Changing a minibinder against an Actinomycetota stress protein

The target is a stress protein from Actinomycetota, or possibly one domain of it: MTPALQRGANVALTQEIPSLTGVVLGVRWNAGAEQALSDNLVAATILCDRDNRAPSDRYFVFFNQIASPEESVTRRSELLGDDREQIEVDLGDVPAEIQRIVVALYVNDGPGARRTLGQLRDCFIRVLDQRGGQELVRSENLAPALRSETAILLGELYRHTTGWKFKVIGQGYDNGIAGIAADYGVPL

The starting minibinder is: GEEELVEEAVEVLEEVAEEEGLSVEEILDPDFNLVMAAFALNYLELYRERGPISRKALRRRARYYVVKFKRDRRAIVSKARAFLQ

Computed backbone of the complex, before any changes:
């Protein structure tokens, strides 16, 4: 089993695995008895340029927009293992102007009640090799640091001079997905 | 018009549902009807913003919703309900 990456740590994916052509970003959470929270979480992916901005709202990938325009970043229908959502990334097909691919998890408010990520027991992001599904890296549990936040940045793939790298973020947002959208230039 | 787009979305979702093994009872289930309505509305919104998409792309979107219904029904139904409101 590969050691878990702590918040803020990174790994050099293609430098360590030169044959790597694609990955699956897996998101897993456990809300314990809080079924309504569990049912109302959305994993989203934002493709960002060198200015840390999505080029348009078409680069916000989630349950209502399941692929980036060129389809290099797509949501998987059939999941590997125990993740609740998986995002497939064909690394060679990612447009050159896209510098990073950020994964967020947010509460999609239902009628009547506002829920927070502080009720999660577990929250993880991991990276699988697209071929064969081997786990390359996984994060530590990101849930213990959460309180009133309604969104979290889980991690990101990003270009580096040595190739593609992955970083665990773990930053929570009290203002939820709206705060993340503002930071990454996504019109909501 | 938009009636034709809704009919196309419904047809595609039902075709994919059958391919994925949903029974007639499941396709007629009120929960699946919510998913179908959300799928059709989302297609209309995309069409208005970006114009037509290929039938292949529409089927890919449909498969995501159908497989989600089979494997994580409560979550996709909850998201569909919220979207329709």
């Amino acid at each position: 089993m590969t050691p878990a990456l702590q918040r803020g740590a990174n790994v050099a994916l293609t430098q360590e695995i030169p044959s790597l052509t694609g990955v699956v970003l897996g998101v897993r959470w456990n809300a314990g008895a809080e079924q309504a929270l569990s049912d109302n979480l959305v994993a989203a992916t934002i493709l960002c340029d060198r200015d840390n901005r999505a080029p348009s709202d078409r680069y916000f990938v989630f349950f209502n927009q399941i692929a980036s325009p060129e389809e290099s970043v797509t949501r998987r229908s059939e999941l590997l293992g125990d993740d609740r959502e998986q995002i497939e990334v064909d690394l060679g097909d990612v447009p050159a102007e896209i510098q990073r691919i950020v994964v967020a998890l947010y509460v999609n408010d239902g009628p009547g009640a506002r829920r927070t990520l502080g009720q999660l027991r577990d929250c993880f992001i991991r990276v699988l090799d697209q071929r064969g599904g081997q786990e390359l890296v996984r994060s530590e549990n990101l849930a213990p640091a959460l309180r009133s936040e309604t969104a979290i940045l889980l991690g990101e793939l990003y270009r580096h001079t040595t190739g593609w790298k992955f970083k665990v973020i773990g930053q929570g947002y009290d203002n939820g997905i709206a705060g993340i959208a503002a930071d990454y230039g996504v019109p909501l | 018009g938009e009636e034709e787009l809704v009919e196309e979305a419904v047809e595609v979702l039902e075709e994919v549902a059958e391919e994925e093994g949903l029974s007639v009872e499941e396709i007629l289930d009120p929960d699946f009807n919510l998913v179908m309505a959300a799928f059709a509305l989302n297609y209309l919104e995309l069409y208005r913003e970006r114009g037509p998409i290929s039938r292949k792309a529409l089927r890919r979107r449909a498969r995501y919703y159908v497989v989600k219904f089979k494997r994580d029904r409560r979550a996709i139904v909850s998201k569909a309900r919220a979207f329709l409101q």

All structures and outcomes here come from computational predictions of the binding interface, and none has been measured.

Does isoleucine in place of the binder's Ala75 reduce binding to the target? Yes, predicted binding falls far below that of the reference, meaning the best design so far, which for now is the starting one. Ala75, in helix 5, rests against the target's Asp39, whereas the isoleucine variant cannot be placed on the target with confidence. A branched side chain may be too bulky for a spot that suits a methyl group, and alanine stays.

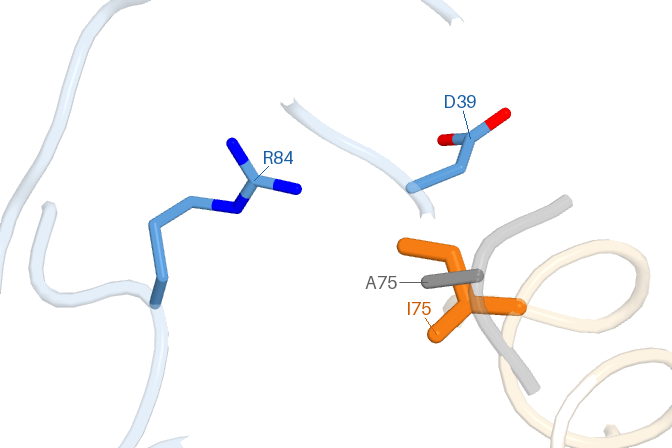
Isoleucine in place of Ala75 is shown with the target's Asp39 and Arg84, the old side chain in gray, the new one in orange and the target's residues in blue. Only one of the repeated predictions is pictured each time, with dashes for its possible hydrogen bonds; the description keeps to bonds found in a majority of the models.

Is arginine in place of Lys79 something I'd regret ordering? Probably; predicted binding gets much worse. From helix 5, the lysine hydrogen-bonds to the backbone of the target's Asp39 and Leu41 and lies against its Val42 and Phe63. With arginine, no reliable complex emerges. The charge is the same, so the likely difficulty is fitting arginine's longer side chain and broad, flat tip into this site. The change is dropped.

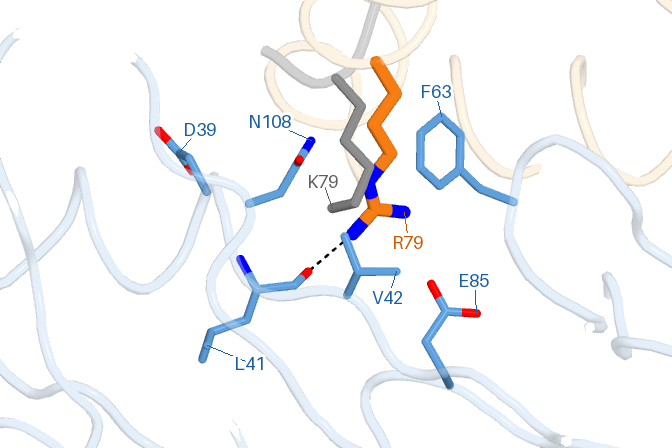
Arginine in place of Lys79 is shown with target residues including Asp39, Leu41, Val42 and Phe63.

Could you tell me whether glutamate in place of Arg50 improves affinity for the target? No, predicted affinity is about steady. Arg50, in helix 3, hydrogen-bonds to the target's Gln65 and touches its Arg58, although both arginines are positive. Glutamate keeps the contact with Arg58 and makes it a salt bridge, but gives up the bond to Gln65. The gain and the loss may cancel, and the reference keeps arginine.

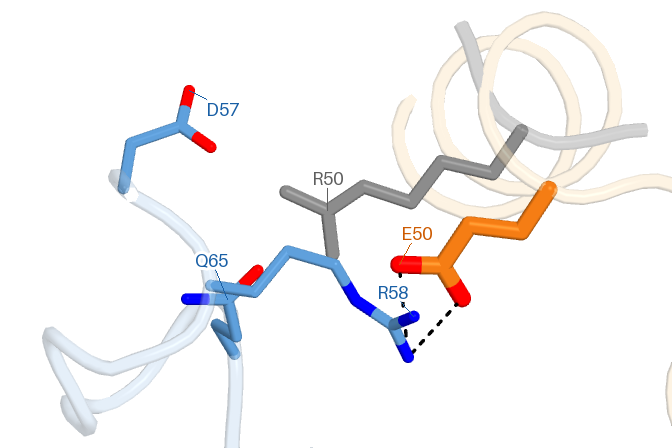
Glutamate in place of Arg50 is shown with the target's Asp57, Arg58 and Gln65.

Does arginine in place of Tyr64 damage binding to the target? It does; predicted binding suffers badly. Tyr64, in helix 4, nestles among the target's Phe63, Ile66, Arg75 and Arg76 and hydrogen-bonds to its Arg75 and Glu85. The variant has no dependable bound position and is set aside. Arginine presumably cannot replace the ring's fit against nonpolar surfaces, and it would bring positive charge toward the target's own arginines.

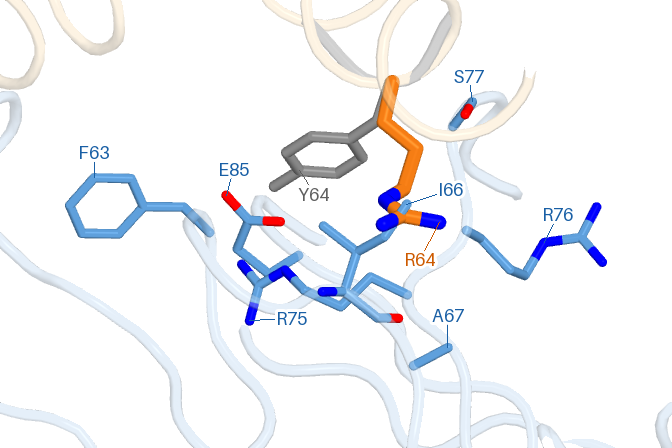
Arginine in place of Tyr64 is laid onto the earlier design's pose, with target residues including Phe63, Ile66, Arg75, Arg76 and Glu85.

Is asparagine in place of Asp72 a gain or a loss for binding, in your view? Seemingly a large loss, going by the prediction. Asp72 sits in the loop between helices 4 and 5, where it forms a salt bridge with the target's Arg84 but also lies near the target's negative Asp39. Asparagine is similar in shape and uncharged, and with it the binder's placement becomes uncertain. This suggests that the attraction to Arg84 outweighs any repulsion from Asp39. Aspartate stays.

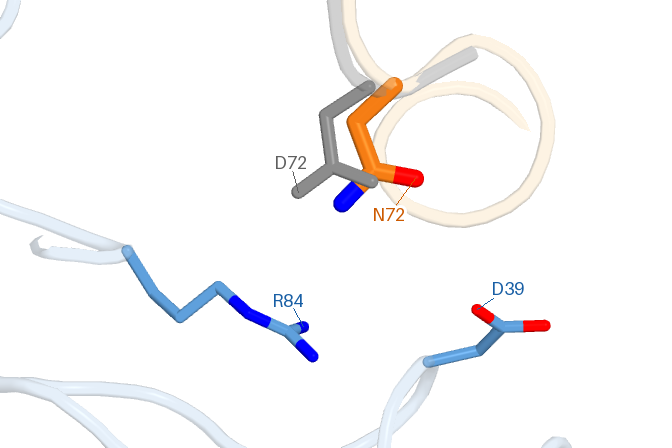
Asparagine in place of Asp72 is shown with the target's Asp39 and Arg84.

What would tyrosine in place of Ser78 do to complex formation? Complex formation is predicted to be strongly disfavoured. Ser78, in helix 5, hydrogen-bonds to the target's Asn40, while the tyrosine variant finds no convincing way to sit on the target. Tyrosine also has a hydroxyl, but carries it at the far end of a large ring, probably too far out to make the same bond. The reference is unchanged.

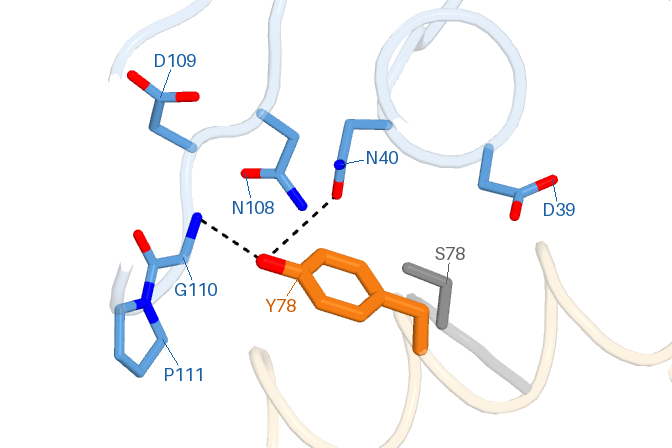
Tyrosine in place of Ser78 is shown with target residues including Asp39, Asn40 and Asn108.

Does leucine in place of Tyr64 reduce binding to the target? Yes, it sharply reduces predicted binding. The modelled complex is too uncertain for new contacts to be read from it. Leucine is nonpolar, which might suit the target's Phe63 and Ile66, but it has neither tyrosine's flat ring nor a side-chain group to bond with the target's Arg75 and Glu85. Hydrophobic character alone appears insufficient here, and tyrosine stays.

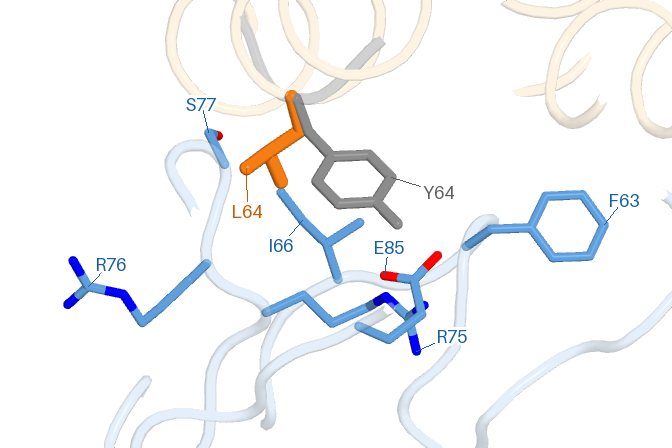
Leucine in place of Tyr64 is laid onto the earlier design's pose, with target residues including Phe63, Ile66, Arg75 and Glu85.

Would I regret ordering methionine in place of Ala75? Probably; predicted binding gets worse. Methionine touches the target's Asp39 just as alanine does, but one helical turn away the binder's Lys79 loses its hydrogen bond to the Asp39 backbone and its contact with the target's Val42. The longer side chain seems to disturb its neighbour's fit. Together with the isoleucine trial, this points to limited room at position 75, and alanine is retained.

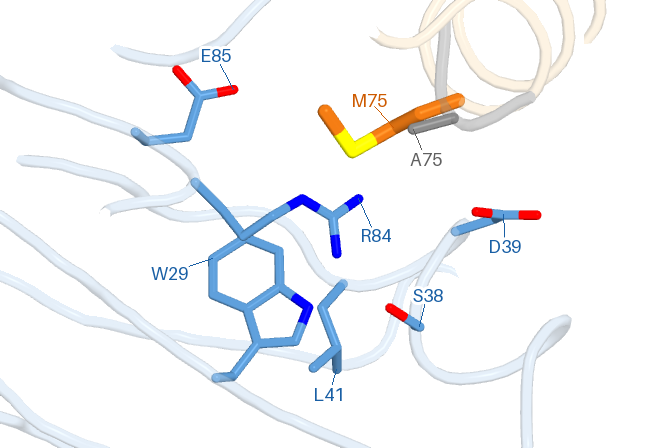
Methionine in place of Ala75 is shown with target residues including Trp29, Asp39, Leu41 and Arg84.

Might I ask whether aspartate in place of Ser78 improves affinity for the target? No, predicted affinity drops steeply. Where serine offers a hydrogen bond to the target's Asn40, aspartate leaves the whole bound arrangement in doubt. It would put a negative charge near the target's Asp39, and its side chain cannot normally donate a hydrogen bond. Taken with the tyrosine result, this suggests a need for something small and neutral, and serine remains.

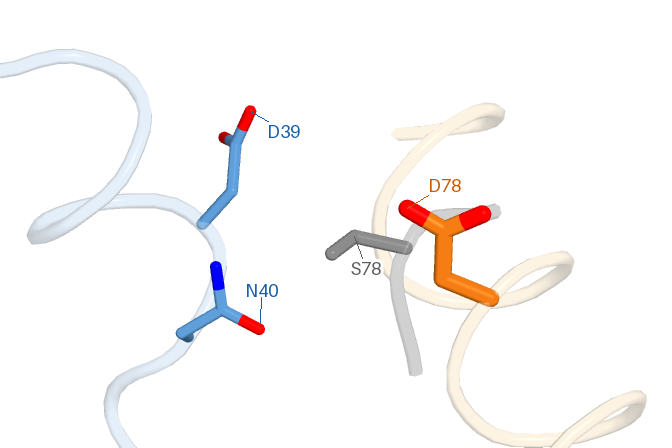
Aspartate in place of Ser78 is shown with the target's Asp39 and Asn40.

Does lysine in place of Leu46 damage binding to the target? It doesn't; predicted binding improves greatly. Leu46, in helix 3, makes no consistent contact with the target, whereas lysine lies against the target's Gln65. Its longer, flexible chain can plausibly span a gap that leucine cannot, and its charged tip suits a polar surface. That modest contact may not explain the full size of the gain. The design with Lys46 becomes the reference.

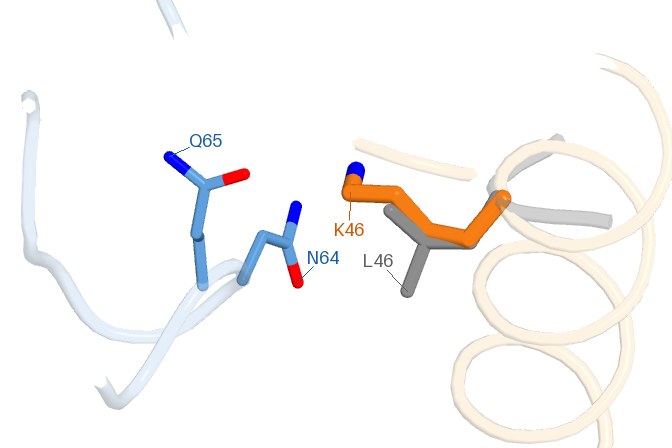
Lysine in place of Leu46 is shown with the target's Asn64 and Gln65.

Would you call leucine in place of Glu20 a gain or a loss for binding? Seemingly neither; the prediction is a wash. Glu20, in helix 1, lies near the target's Glu78, which is also negative. Leucine removes that pairing but makes no lasting contact of its own, and the binder's Tyr64 loses touch with the target's Arg76. The repulsion may cost little to begin with, or that loss may offset the relief. The change is not carried forward.

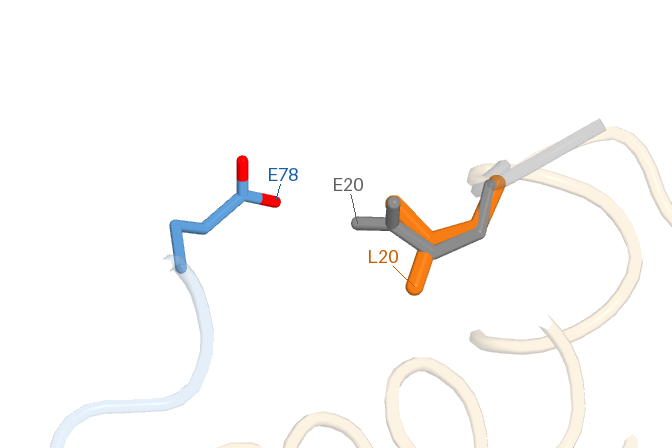
Leucine in place of Glu20 is shown with the target's Glu78.

How would tryptophan in place of Tyr64 affect complex formation? Complex formation is predicted to be heavily disfavoured. Tryptophan still meets the target's Phe63, Ile66 and Arg75, and it touches Ser77 and hydrogen-bonds to the backbone of Arg76 on the same chain. The binder's Arg74 also settles against the target's Asp39. However, the hydrogen bonds to the target's Arg75 and Glu85 disappear, as does a backbone bond to its Ser77. All three replacements suggest that this site depends on tyrosine's particular pairing of ring and hydroxyl, which the reference keeps.

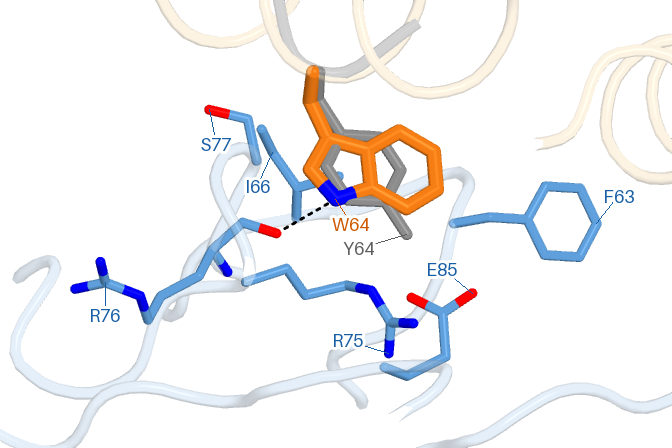
Tryptophan in place of Tyr64 is shown with the target's Phe63, Ile66, Arg75, Arg76, Ser77 and Glu85.

Does lysine in place of the binder's Asn42 reduce binding to the target? Yes, it greatly reduces predicted binding. Asn42, in helix 3, rests against the target's Asn64 and hydrogen-bonds to its backbone. Lysine keeps the contact but loses the bond. Elsewhere, the binder's Lys46 gains a hydrogen bond to the target's Gln65, while the binder's Lys79 parts from the target's Val42. Asparagine's short amide probably fits this stretch of backbone in a way a long lysine cannot, and it stays.

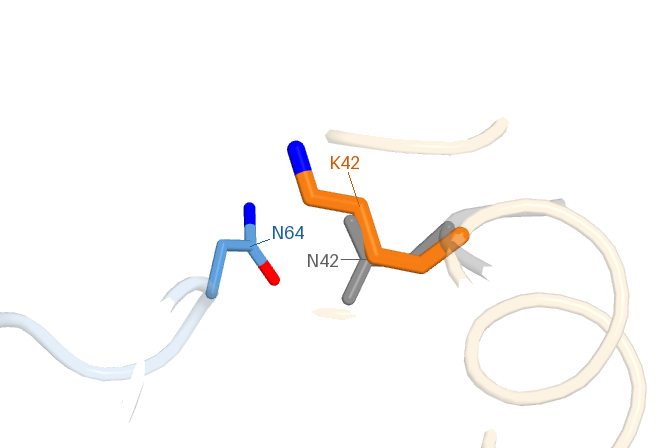
Lysine in place of Asn42 is shown with the target's Asn64.

Is leucine in place of Lys79 something I'd regret ordering? No, it improves predicted binding. Leucine gives up lysine's hydrogen bonds to the backbone of the target's Asp39 and Leu41, but still lies against the target's Val42 and Phe63 and now reaches its Asn108. The binder's Lys68 also loses a hydrogen bond to the backbone of the target's Arg84. A gain despite these losses suggests that the nonpolar patch prefers a compact hydrophobic side chain to a charged one that must shed water, which fits the arginine trial too. Leu79 joins Lys46 in the reference.

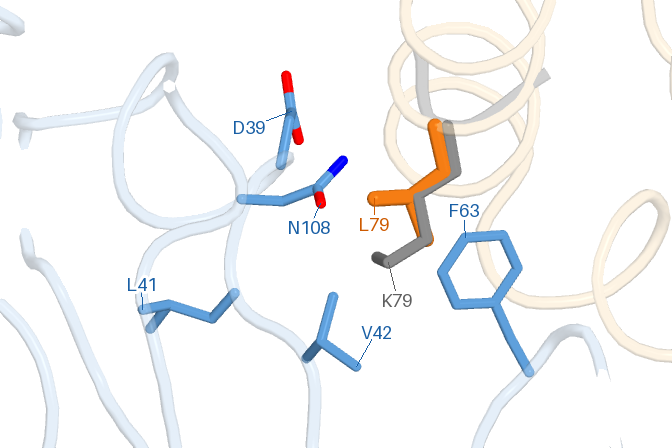
Leucine in place of Lys79 is shown with the target's Asp39, Leu41, Val42, Phe63 and Asn108.

Could you say whether histidine in place of Asn42 improves affinity for the target? No, predicted affinity drops a long way. Like asparagine, histidine touches the target's Asn64 and hydrogen-bonds to its backbone, so the contacts do not explain the result. Both histidine and lysine are larger than asparagine, which may point to a tight limit on size or shape. The reference keeps Asn42.

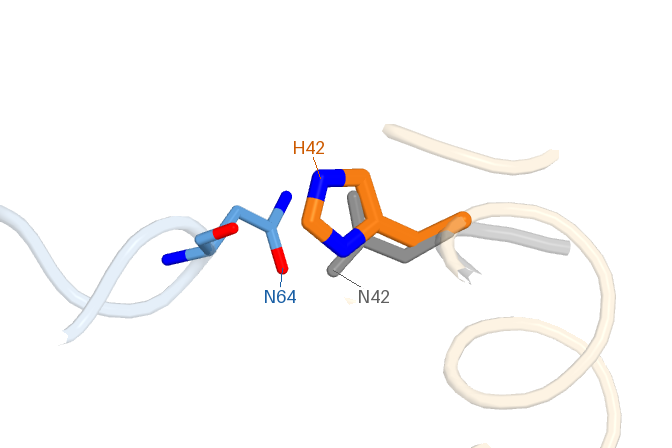
Histidine in place of Asn42 is shown with the target's Asn64.

Does leucine in place of Arg61 damage binding to the target? It doesn't; predicted binding is about stable. In the reference, Arg61 in helix 4 leans on the target's Ile66, and leucine does the same. What matters at this spot is probably the hydrocarbon part of the side chain, which either residue can supply. With no clear gain, arginine stays.

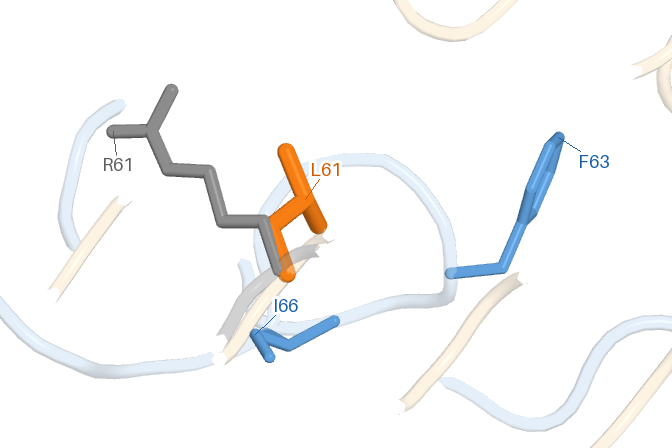
Leucine in place of Arg61 is shown with the target's Phe63 and Ile66.

Is serine in place of Arg74 a gain or a loss for binding, as you see it? Seemingly neither; computed binding is much the same. Arg74, in helix 5, touches the target's Gln35 and Asp39 and forms a salt bridge with the latter. Serine hydrogen-bonds to both instead, and the binder's Ser78 comes into contact with Asp39 as well. One set of polar interactions appears to stand in for the other, and the change is not adopted.

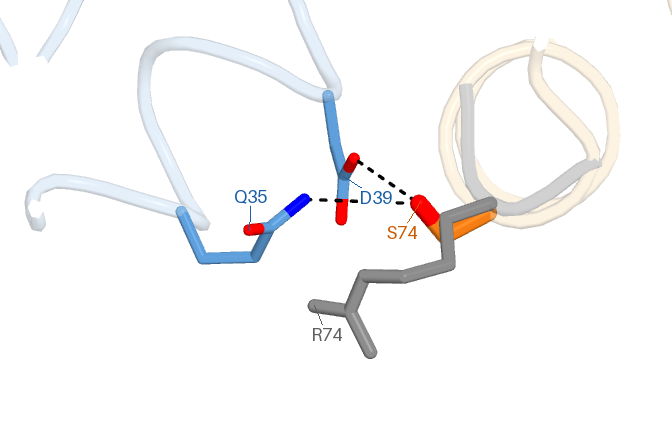
Serine in place of Arg74 is shown with the target's Gln35 and Asp39.

What would histidine in place of Tyr65 do to complex formation? Complex formation is predicted to be favoured. Tyr65, in helix 4, hydrogen-bonds to the target's Asn64, whereas histidine bonds to the backbone of the target's Phe63. The shorter side chain may fit more closely against this target loop, and a backbone group is generally a less mobile partner than a side chain. His65 is carried into the reference.

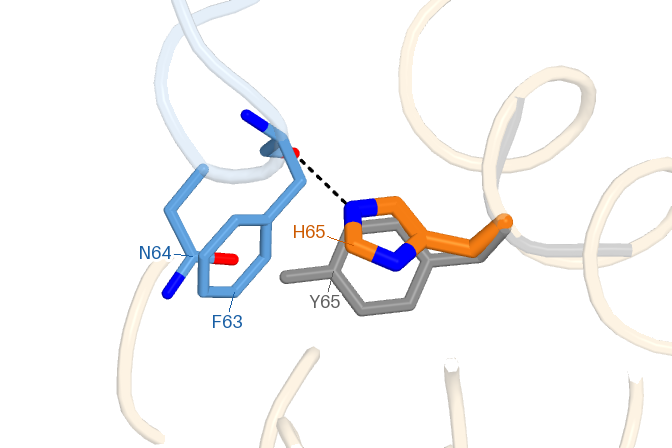
Histidine in place of Tyr65 is shown with the target's Phe63 and Asn64.

The best design overall combines Lys46, His65 and Leu79, and it is predicted to bind far better than the starting design, with a confidently modelled interface. Its sequence is: GEEELVEEAVEVLEEVAEEEGLSVEEILDPDFNLVMAAFALNYLEKYRERGPISRKALRRRARYHVVKFKRDRRAIVSLARAFLQ

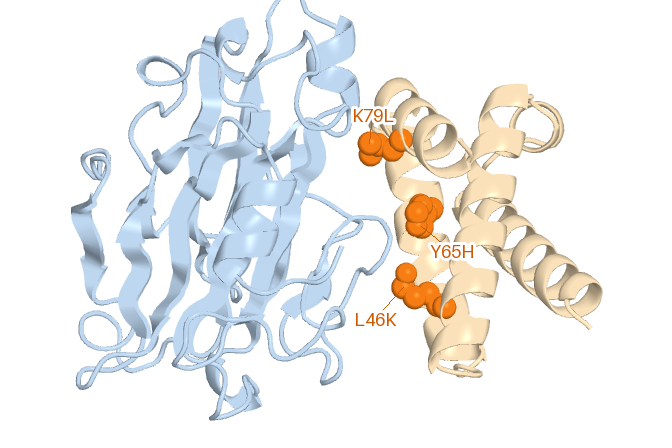
The whole final complex is shown with the target in pale blue, the binder in pale orange and the side chains that differ from the start as orange spheres.

What does this target want from a binder? The predictions favour a close fit around the target's loop from Phe63 to Ile66. On the binder, that means tyrosine at 64, supplying both a ring and hydrogen bonds, and leucine at 79 against the target's Val42 and Phe63. It also means asparagine at 42 and histidine at 65 to bond with the loop's backbone, and a long lysine at 46 to reach the target's Gln65. Beside the target's Asp39 and Asn40, the predictions favour small residues, alanine at 75 and serine at 78, along with a negative aspartate at 72 to pair with the target's Arg84.

Binder positions 20, 50, 61 and 74 look more forgiving, though each is tested with only one alternative, and relieving like-charge pairs at 20 or 50 brings no clear predicted benefit. The predictions argue against replacing Tyr64, even with a larger aromatic residue, and against neutralising Asp72. They also disfavour larger side chains at 42 and 75, bulk or negative charge at 78, and arginine at 79.